# Substitutions in a nanobody against a bacterial cupin domain

The target was a bacterial cupin domain with the sequence: MSTDEYYFKEGCFIQEWHNAPDDETVSVAHVRVEPRQTTKLHALTATTERYIMLQGRGQVTVGSKSWLVEAGDVVVIPPDQAQAIENLEDQDLVFLAVCTPRFDIENYQELQP

The starting nanobody, numbered sequentially rather than by an antibody scheme, was: QVQLVETGGGLVQPGGSLRLSCTASGFDFDEASMNWVRQAPGKGLEWLSGILPLSGYAYYADSVKGRFTISRDNAKNTLYLQMNSLQPDDTAVYFCAKYDDEPSSSYYDDPEFKYWGQGTQVTVSS

Predicted complex (target, then binder):
Amino acid sequence: MSTDEYYFKEGCFIQEWHNAPDDETVSVAHVRVEPRQTTKLHALTATTERYIMLQGRGQVTVGSKSWLVEAGDVVVIPPDQAQAIENLEDQDLVFLAVCTPRFDIENYQELQP
Amino acid sequence: QVQLVETGGGLVQPGGSLRLSCTASGFDFDEASMNWVRQAPGKGLEWLSGILPLSGYAYYADSVKGRFTISRDNAKNTLYLQMNSLQPDDTAVYFCAKYDDEPSSSYYDDPEFKYWGQGTQVTVSS
Repeated sequence: MSTDEYYFKEGCFIQEWHNAPDDETVSVAHVRVEPRQTTKLHALTATTERYIMLQGRGQVTVGSKSWLVEAGDVVVIPPDQAQAIENLEDQDLVFLAVCTPRFDIENYQELQP
Repeated sequence: QVQLVETGGGLVQPGGSLRLSCTASGFDFDEASMNWVRQAPGKGLEWLSGILPLSGYAYYADSVKGRFTISRDNAKNTLYLQMNSLQPDDTAVYFCAKYDDEPSSSYYDDPEFKYWGQGTQVTVSS
């Protein structure tokens, strides 16, 4: 494990696999959403995020659209678009969050109180 | 088989309110995002609002934000639309709608509503 897993305020567990100041082009995080839990609606300024689904089935929302995804699917979230995912199953929902450029908390916008 | 049945439409005066209901069957309502869409006479379809299955997060088109409220009662398999401050240009057939139950790997394809009710007429007229 490159880092310890931690609970992030949007409602998921994060393990950062790659997010280094000397590589500003990309970050990769392992994301785990507990059974029947959701992430809060948020957006990333100037950042494209991709969910690479590894395990489980979820209801993803991007902007004003929402649909079901499962392991093997890729979700592309353009910059500044609202995003959330809901774990519809009784097992962990697991995906990689790939951000281009790298994830920076300064770009994180909460859209749900 | 999926069935969606809208009720609650009618004639109302400008400034009035109506509450629409959509009773759902044939699928796991608790796991579906649900939507309201309307079609004014001679016009195309206009998406109005959606609501997520677990969080209950509601989101709205700008044209109805602040006047319409979407909600759901999972115990009754029922979707609601509370419409306040109605005006003549809200006159339309109102549909509840849902996406396909099957997961999609479509990277750039826009998802489309697969299932629709038969609609309920709302007429706002003095």

All structures and binding effects here were predicted rather than measured, and experiments might show something different.

## 1. p.Ser33Val/p.Pro53Ala/p.Ser106Pro

In the starting nanobody, Ser33 (CDR1) and Pro53 (CDR2) both rested against target Gln59, while Ser106 (CDR3) had no lasting contact. The mutant was computed to be strongly favorable and became the baseline.

Val33 reached target Ser66 as well as Gln59, and Ala53 formed a backbone hydrogen bond to target Glu86, although binder Ser55 lost a bond to that residue. Valine probably covered the strand surface better, and alanine supplied the backbone NH that proline lacks. Their separate contributions were not resolved.

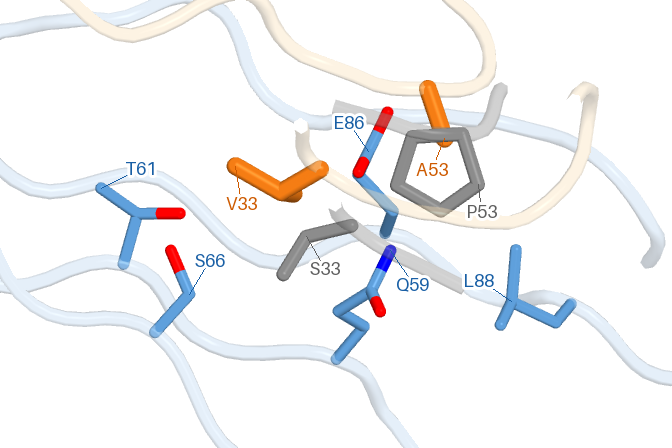
Close-up of p.Ser33Val/p.Pro53Ala, with old side chains gray, new ones orange, and target residues including Gln59, Ser66 and Glu86 blue. In every panel, a dashed line is a polar contact in that particular model; the description keeps to bonds found in a majority of the models.

## 2. p.Leu52His/p.Tyr99Lys/p.Asp101Leu

Leu52 (CDR2) lay against target Thr61 and Glu86. In CDR3, Tyr99 contacted target Lys65 and Ser66 and hydrogen-bonded to the Ser64 backbone, while Asp101 grazed target Leu68. These substitutions were computed to be strongly unfavorable. No reliable complex emerged, so lost packing at positions 52 and 99 was only a possible cause.

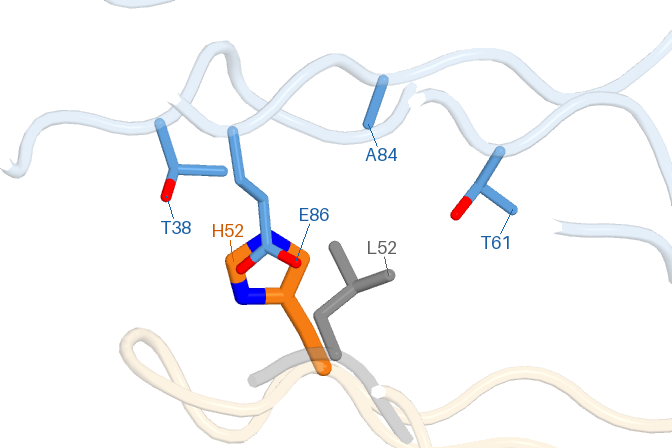
The p.Leu52His substitution, overlaid on the baseline pose near target Thr61 and Glu86.

## 3. p.Asn35Asp/p.Leu54Tyr/p.Pro111Ala

Asn35 (CDR1) brushed target Ser64, and Pro111 (CDR3) sat against target Lys65 and Trp67. Leu54 (CDR2) nestled among target Arg36, Glu86 and Leu88, its backbone bonded to Glu86. The computed effect was highly unfavorable, and the nanobody could not be placed with confidence. Tyrosine may have been too large for the leucine site.

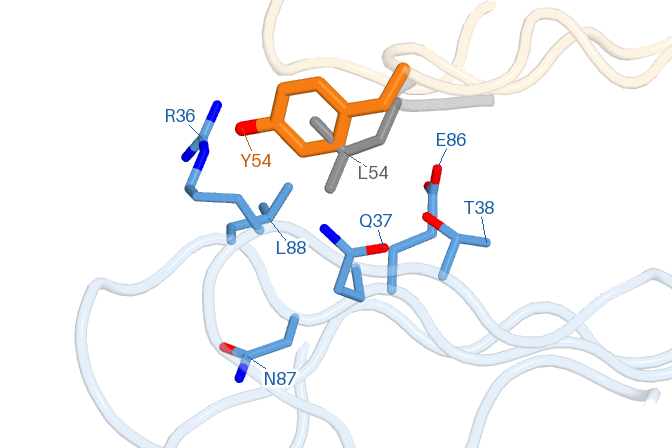
The p.Leu54Tyr substitution, overlaid on the baseline pose beside target Arg36, Glu86 and Leu88.

## 4. p.Asn35Tyr/p.Leu54Tyr/p.Tyr108Ile

Leu54 was again replaced in its niche by target Arg36, Glu86 and Leu88. Asn35 had only skimmed target Ser64, as Tyr108 (CDR3) had target Trp67, Val74 and Val76. This mutant was also computed to be strongly unfavorable, with no dependable binding mode. Suspicion fell on the shared Tyr54, although both mutants altered Asn35 too.

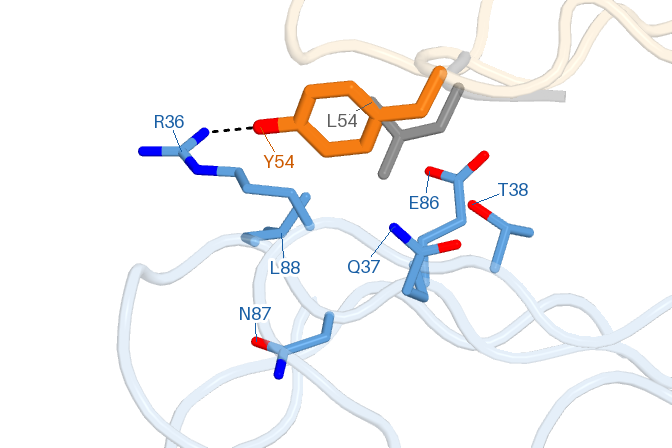
The p.Leu54Tyr substitution with target Arg36, Thr38, Glu86 and Leu88.

## 5. p.Tyr57Arg/p.Tyr108Arg/p.Asp109Gly

Tyr57 (CDR2) leaned on target Gln112. In CDR3, Tyr108 lightly touched target Trp67, Val74 and Val76, and Asp109 grazed target Lys65. The combination was computed to be very unfavorable and left the complex uncertain. The shift toward positive charge or the loss of two aromatic rings could have been responsible.

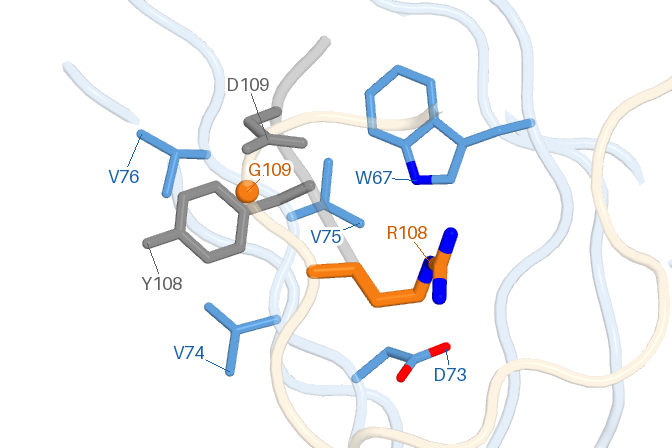
The p.Tyr108Arg/p.Asp109Gly pair near target Trp67, Asp73, Val74 and Val76.

## 6. p.Ala32Ser/p.Glu102Arg

Ala32 (CDR1) made marginal contact with target Gln59, and Glu102 (CDR3) had no steady partner. Computed to be favorable, the pair was carried into the baseline.

Ser32 remained marginal and Arg102 only brushed target Leu68, but binder Val33 gained a backbone hydrogen bond to target Gln59. The direct contacts explained little, though the charge reversal may have suited a surface bearing target Glu70 and Asp73.

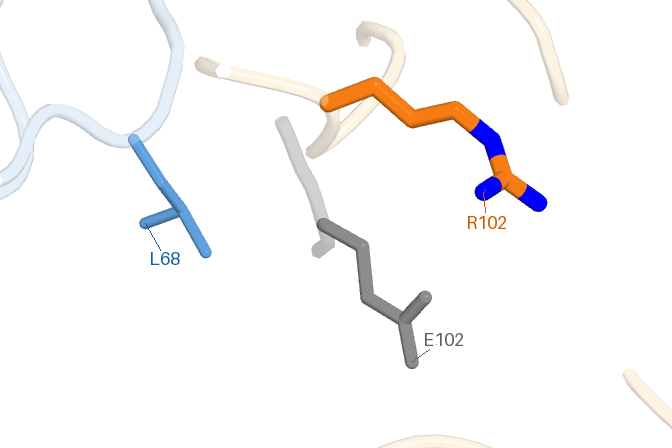
The p.Glu102Arg substitution beside target Leu68.

## 7. p.Asp100Ala/p.Tyr108Ala

Within CDR3, Asp100 skimmed target Ser66 and Trp67, while Tyr108 now rested on that tryptophan. Shortening both was computed to be about neutral, and the baseline stood. Ala100 kept the faint contacts, whereas Ala108 had no stable ones, suggesting that the ring at position 108 was dispensable.

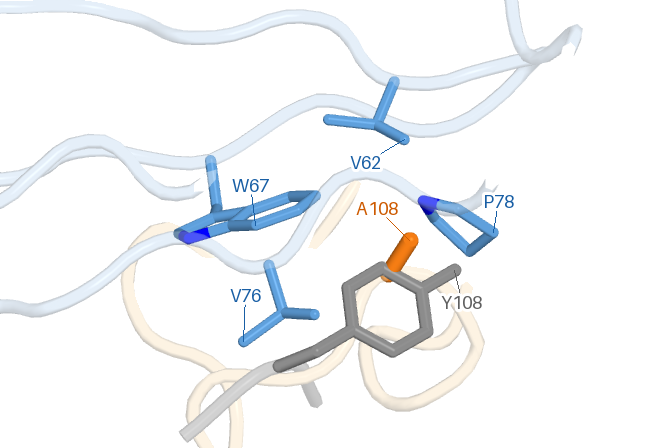
The p.Tyr108Ala substitution near target Trp67 and Val76, with the baseline nanobody overlaid on the mutant pose.

## 8. p.Val33Thr/p.Arg102Glu/p.Ser104Asn

Val33 covered target Gln59 and Ser66, its backbone bonded to Gln59. Arg102 grazed target Leu68, and Ser104 (CDR3) had no persistent contact. The result was computed to be strongly unfavorable.

Thr33 hydrogen-bonded to target Gln59 but no longer packed against it, and binder Tyr57, Asp101 and Tyr108 lost packing elsewhere. Exchanging a methyl for a hydroxyl at position 33, or restoring the acid at 102, may have loosened the fit.

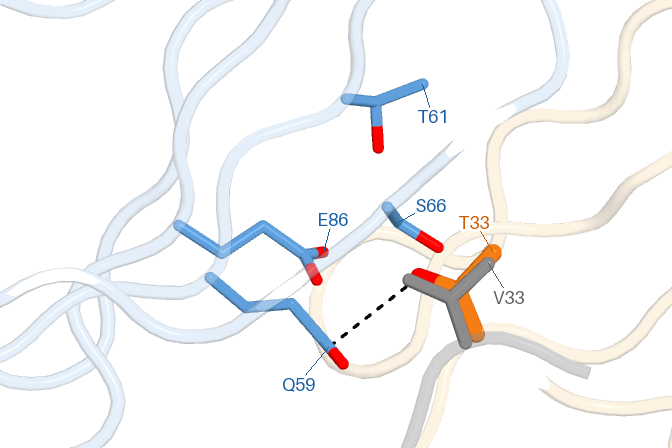
The p.Val33Thr substitution with target Gln59, Thr61, Ser66 and Glu86.

## 9. p.Val33Leu/p.Leu52His/p.Tyr57Leu

Val33 had contacted target Gln59 and Ser66, Leu52 target Glu86, and Tyr57 target Leu41 and Gln112. Replacing all three was computed to be highly unfavorable. No trustworthy arrangement was found, as in the earlier His52 mutant. A polar ring may have suited that position poorly, but the accompanying substitutions prevented firm attribution.

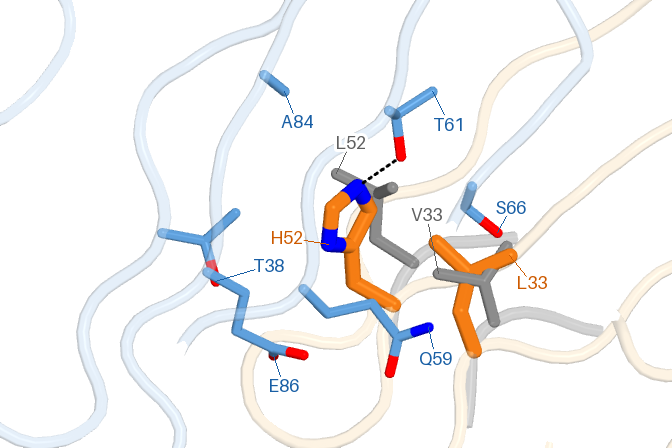
The p.Val33Leu/p.Leu52His pair facing target Gln59, Thr61, Ser66 and Glu86.

## 10. p.Leu52Ile/p.Tyr57Phe

In CDR2, Leu52 abutted target Glu86, and Tyr57 lay against target Leu41 and Gln112. The computed outcome was essentially unchanged, and neither substitution was kept. Ile52 added target Thr61 to its contacts, and Phe57 added target Leu111 and Pro113. Preserving aliphatic and aromatic character apparently sufficed, while the extra contacts brought no evident benefit.

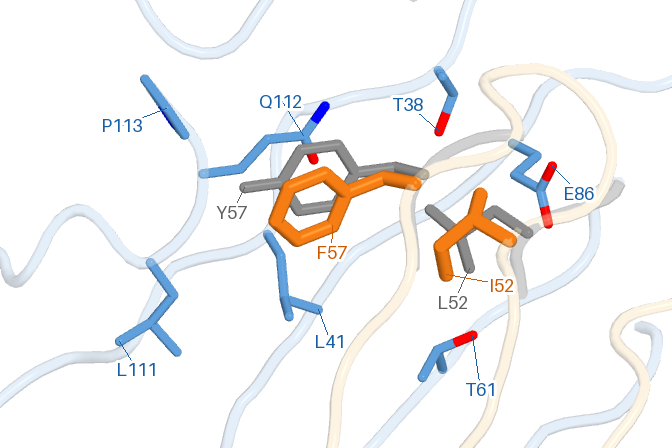
The p.Leu52Ile/p.Tyr57Phe pair with target Leu41, Thr61, Glu86 and Leu111 to Pro113.

## 11. p.Pro103Tyr/p.Pro106Asn/p.Asp110Trp

In CDR3, Pro103 and Pro106 brushed target Trp67 and Val74, respectively, and Asp110 formed a salt bridge with target Lys65. The mutant was computed to be unfavorable.

Tyr103 spread across target Arg57 and Leu68 to Glu70, and Trp110 lay on target Lys65 and Trp67. This new packing probably failed to repay the loss of the salt bridge, two loop-stiffening prolines and the backbone bond from binder Val33.

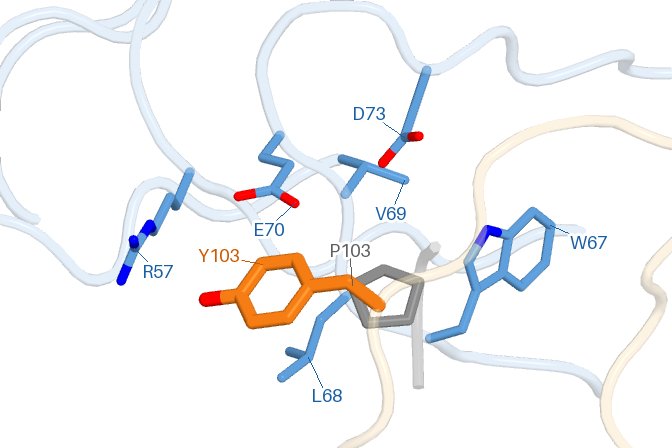
The p.Pro103Tyr substitution beside target Arg57 and Trp67 to Glu70.

## 12. p.Asp100Ala/p.Ser105Asp/p.Asp109Ser

Asp100 lightly touched target Ser66 and Trp67, Asp109 grazed the same tryptophan, and Ser105 had no stable partner. These CDR3 substitutions were computed to be favorable and entered the baseline.

Ser109 settled against target Trp67, which binder Tyr108 released, and hydrogen-bonded to the backbone of target Val76. Ala100 and Asp105 gained no contacts. The small hydrogen-bonding side chain at 109 was therefore the likeliest contributor, though it was not tested alone.

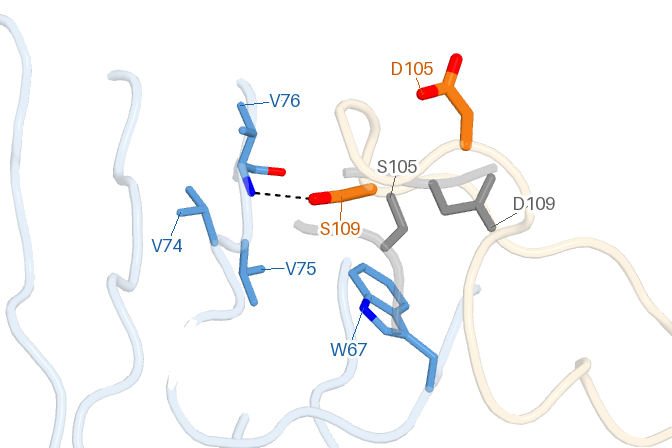
The p.Ser105Asp/p.Asp109Ser pair with target Trp67 and Val74 to Val76.

## 13. p.Leu52Trp/p.Leu54Tyr/p.Tyr59Asn

Both CDR2 leucines contacted target Glu86, with Leu54 also reaching target Arg36 and Leu88. Tyr59, in the same loop, covered target Leu41 and Thr61. A strongly unfavorable effect was computed, and the binding geometry was unresolved. Two large rings may have crowded the Glu86 region while asparagine removed useful aromatic surface.

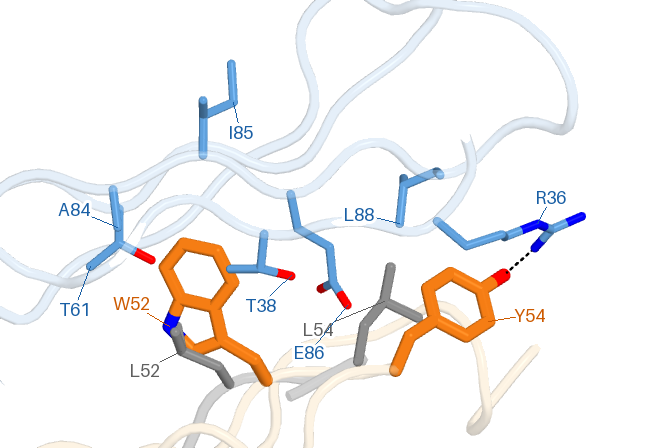
The p.Leu52Trp/p.Leu54Tyr pair near target Arg36, Thr61, Glu86 and Leu88.

## 14. p.Tyr57Phe/p.Tyr59Trp/p.Pro111Ser

Tyr57 contacted target Leu41 and Gln112 and now hydrogen-bonded to the Leu111 backbone. Tyr59 rested on target Leu41 and Thr61, and binder Pro111 on target Lys65 and Trp67. The set was computed to be very unfavorable.

Both new rings retained their packing, with Phe57 losing the hydrogen bond and Trp59 gaining one to the backbone of target Gly63. Ser111 scarcely reached target Lys65, and binder Tyr99, Ser109 and Asp110 lost their polar links. Removing the proline may have unsettled CDR3.

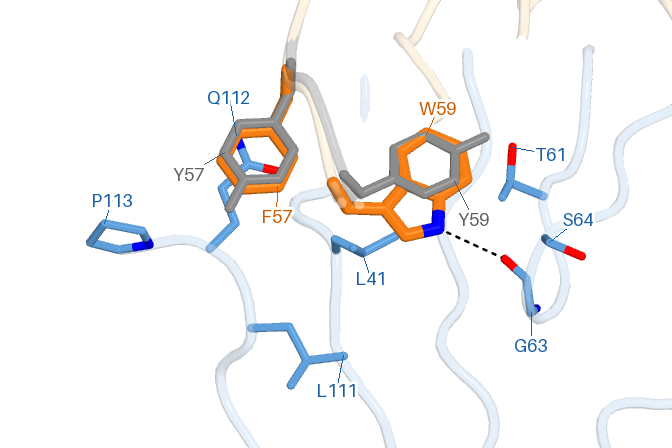
The p.Tyr57Phe/p.Tyr59Trp pair with target Leu41, Thr61, Gly63 and Gln112.

## 15. p.Glu31Gln/p.Tyr57Arg/p.Asp101Tyr

Glu31 (CDR1) formed salt bridges with target Arg36 and Arg57 and a backbone bond to Gln59. Tyr57 engaged target Leu41, Leu111 and Gln112, while Asp101 paired backbone to backbone with target Leu68. Their replacement was computed to be strongly unfavorable. No credible complex was obtained, but neutralizing an acid held by two arginines was a plausible cost.

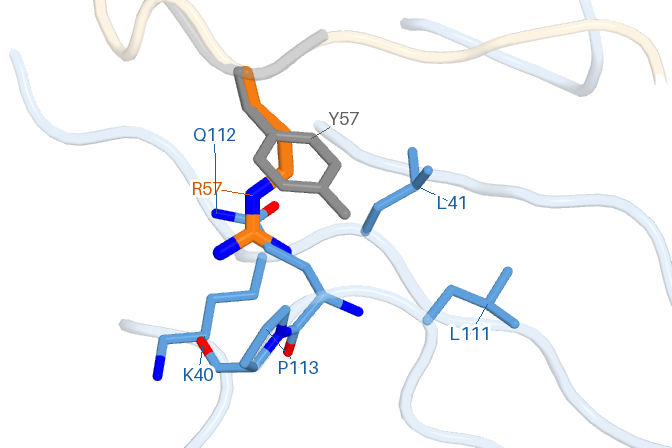
The p.Tyr57Arg substitution, overlaid on the baseline pose near target Lys40, Leu41 and Gln112.

## 16. p.Leu54Ile/p.Arg102Ile

Leu54 sat among target Arg36, Glu86 and Leu88, and in this baseline Arg102 formed a salt bridge with target Asp73. The double mutant was computed to be highly unfavorable.

Ile54 preserved the leucine's contacts. Ile102, however, merely grazed target Leu68, and binder Ser109 let go of target Trp67 and Val76. This pointed toward the lost salt bridge, without excluding a penalty for the altered branching at position 54.

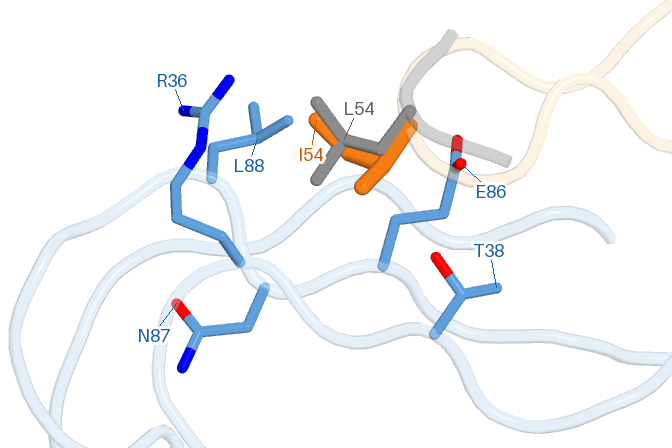
The p.Leu54Ile substitution among target Arg36, Thr38, Glu86 and Leu88.

## 17. p.Glu31Arg/p.Leu52Trp/p.Tyr99Ile

Glu31 paired with target Arg36 and Arg57, and Leu52 touched target Glu86. Tyr99 lay against target Ser64 and Lys65, bonded to the serine's backbone. The substitutions were computed to be strongly unfavorable, leaving no well-defined complex. Repulsion between Arg31 and the target arginines was likely, perhaps compounded by the bulk of Trp52.

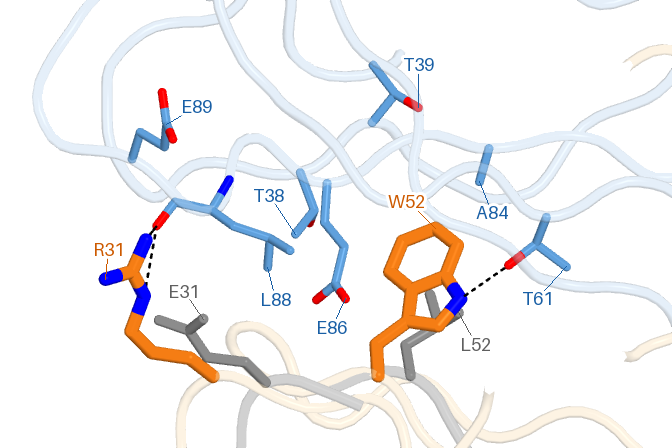
The p.Glu31Arg/p.Leu52Trp pair with target Thr38, Thr61, Glu86 and Leu88.

## 18. p.Glu31Asp/p.Tyr59Lys/p.Asp110Ile

Glu31 bridged target Arg36 and Arg57, Tyr59 covered target Leu41 and Thr61, and Asp110 paired with target Lys65. Here the computed effect was very unfavorable, and the nanobody's placement was uncertain. Aspartate may have been too short at position 31, although the lost ring at 59 and lost charge at 110 were equally plausible causes.

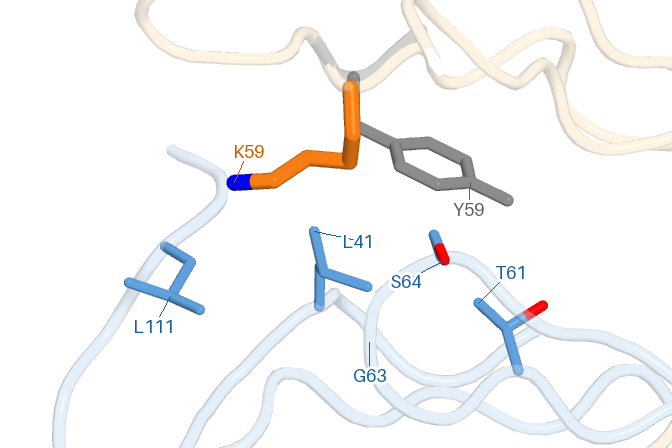
The p.Tyr59Lys substitution, overlaid on the baseline pose beside target Leu41 and Thr61.

## 19. p.Leu52Tyr/p.Tyr59Asp/p.Ser109Leu

Leu52 contacted target Glu86, Tyr59 target Leu41 and Thr61, and Ser109 target Trp67 and the Val76 backbone. The mutant was computed to be strongly unfavorable.

Tyr52 reached target Thr38, Thr61, Ala84 and Glu86, so a ring could fit there in the model. Asp59 lost steady contact, however, and Leu109 stayed on target Trp67 without the hydrogen bond. Binder Val33 also lost its backbone bond. These losses probably outweighed the broader packing.

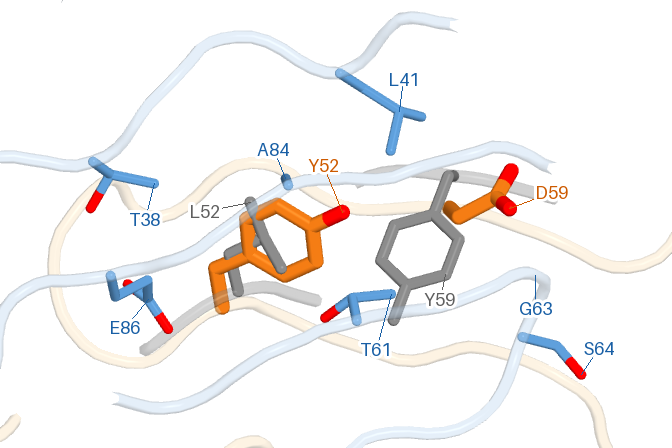
The p.Leu52Tyr/p.Tyr59Asp pair with target Thr38, Leu41, Thr61, Ala84 and Glu86.

## The resulting design and the target's preferences

Mutant 12 was the best design, computed to be far more favorable than the start. It carried p.Ala32Ser/p.Ser33Val/p.Pro53Ala/p.Asp100Ala/p.Glu102Arg/p.Ser105Asp/p.Ser106Pro/p.Asp109Ser, and its interface was predicted with confidence.

Its sequence was: QVQLVETGGGLVQPGGSLRLSCTASGFDFDESVMNWVRQAPGKGLEWLSGILALSGYAYYADSVKGRFTISRDNAKNTLYLQMNSLQPDDTAVYFCAKYADRPSDPYYSDPEFKYWGQGTQVTVSS

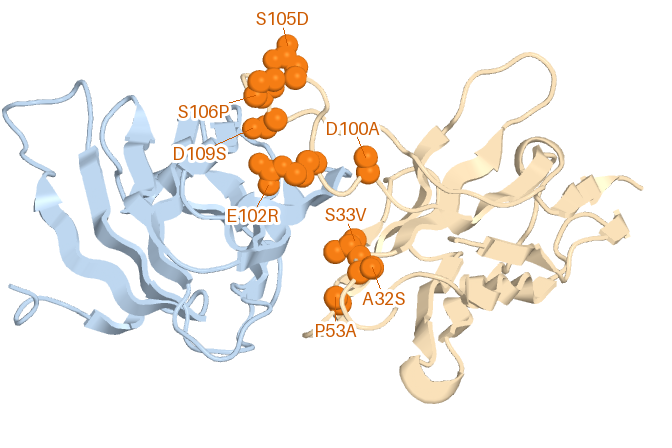
The whole final complex, with the target pale blue, the nanobody pale orange and side chains that differ from the start as orange spheres.

Because substitutions always came in groups, preferences at single positions remained inferences. The predictions favored complementary charges: Glu31 for target Arg36 and Arg57, Arg102 for target Asp73, and Asp110 for target Lys65.

Around target Gln59 and Glu86, they favored modest aliphatic side chains: valine at 33, leucine or isoleucine at 52, alanine with its free backbone NH at 53, and leucine at 54. Aromatic rings at 57 and 59 suited target Leu41, while framework Trp47 rested on target Ser64.

In CDR3, the favored arrangement placed Pro103 and Pro111 against target Trp67, with Tyr99, Asp101 and a small hydroxyl-bearing residue at 109 hydrogen-bonded to the target backbone.

The predictions disfavored combinations that broke the salt bridges, put histidine or tryptophan at 52 or tyrosine at 54, removed the rings at 57, 59 or 99, or replaced Pro111. Added packing did not compensate when established polar contacts were lost.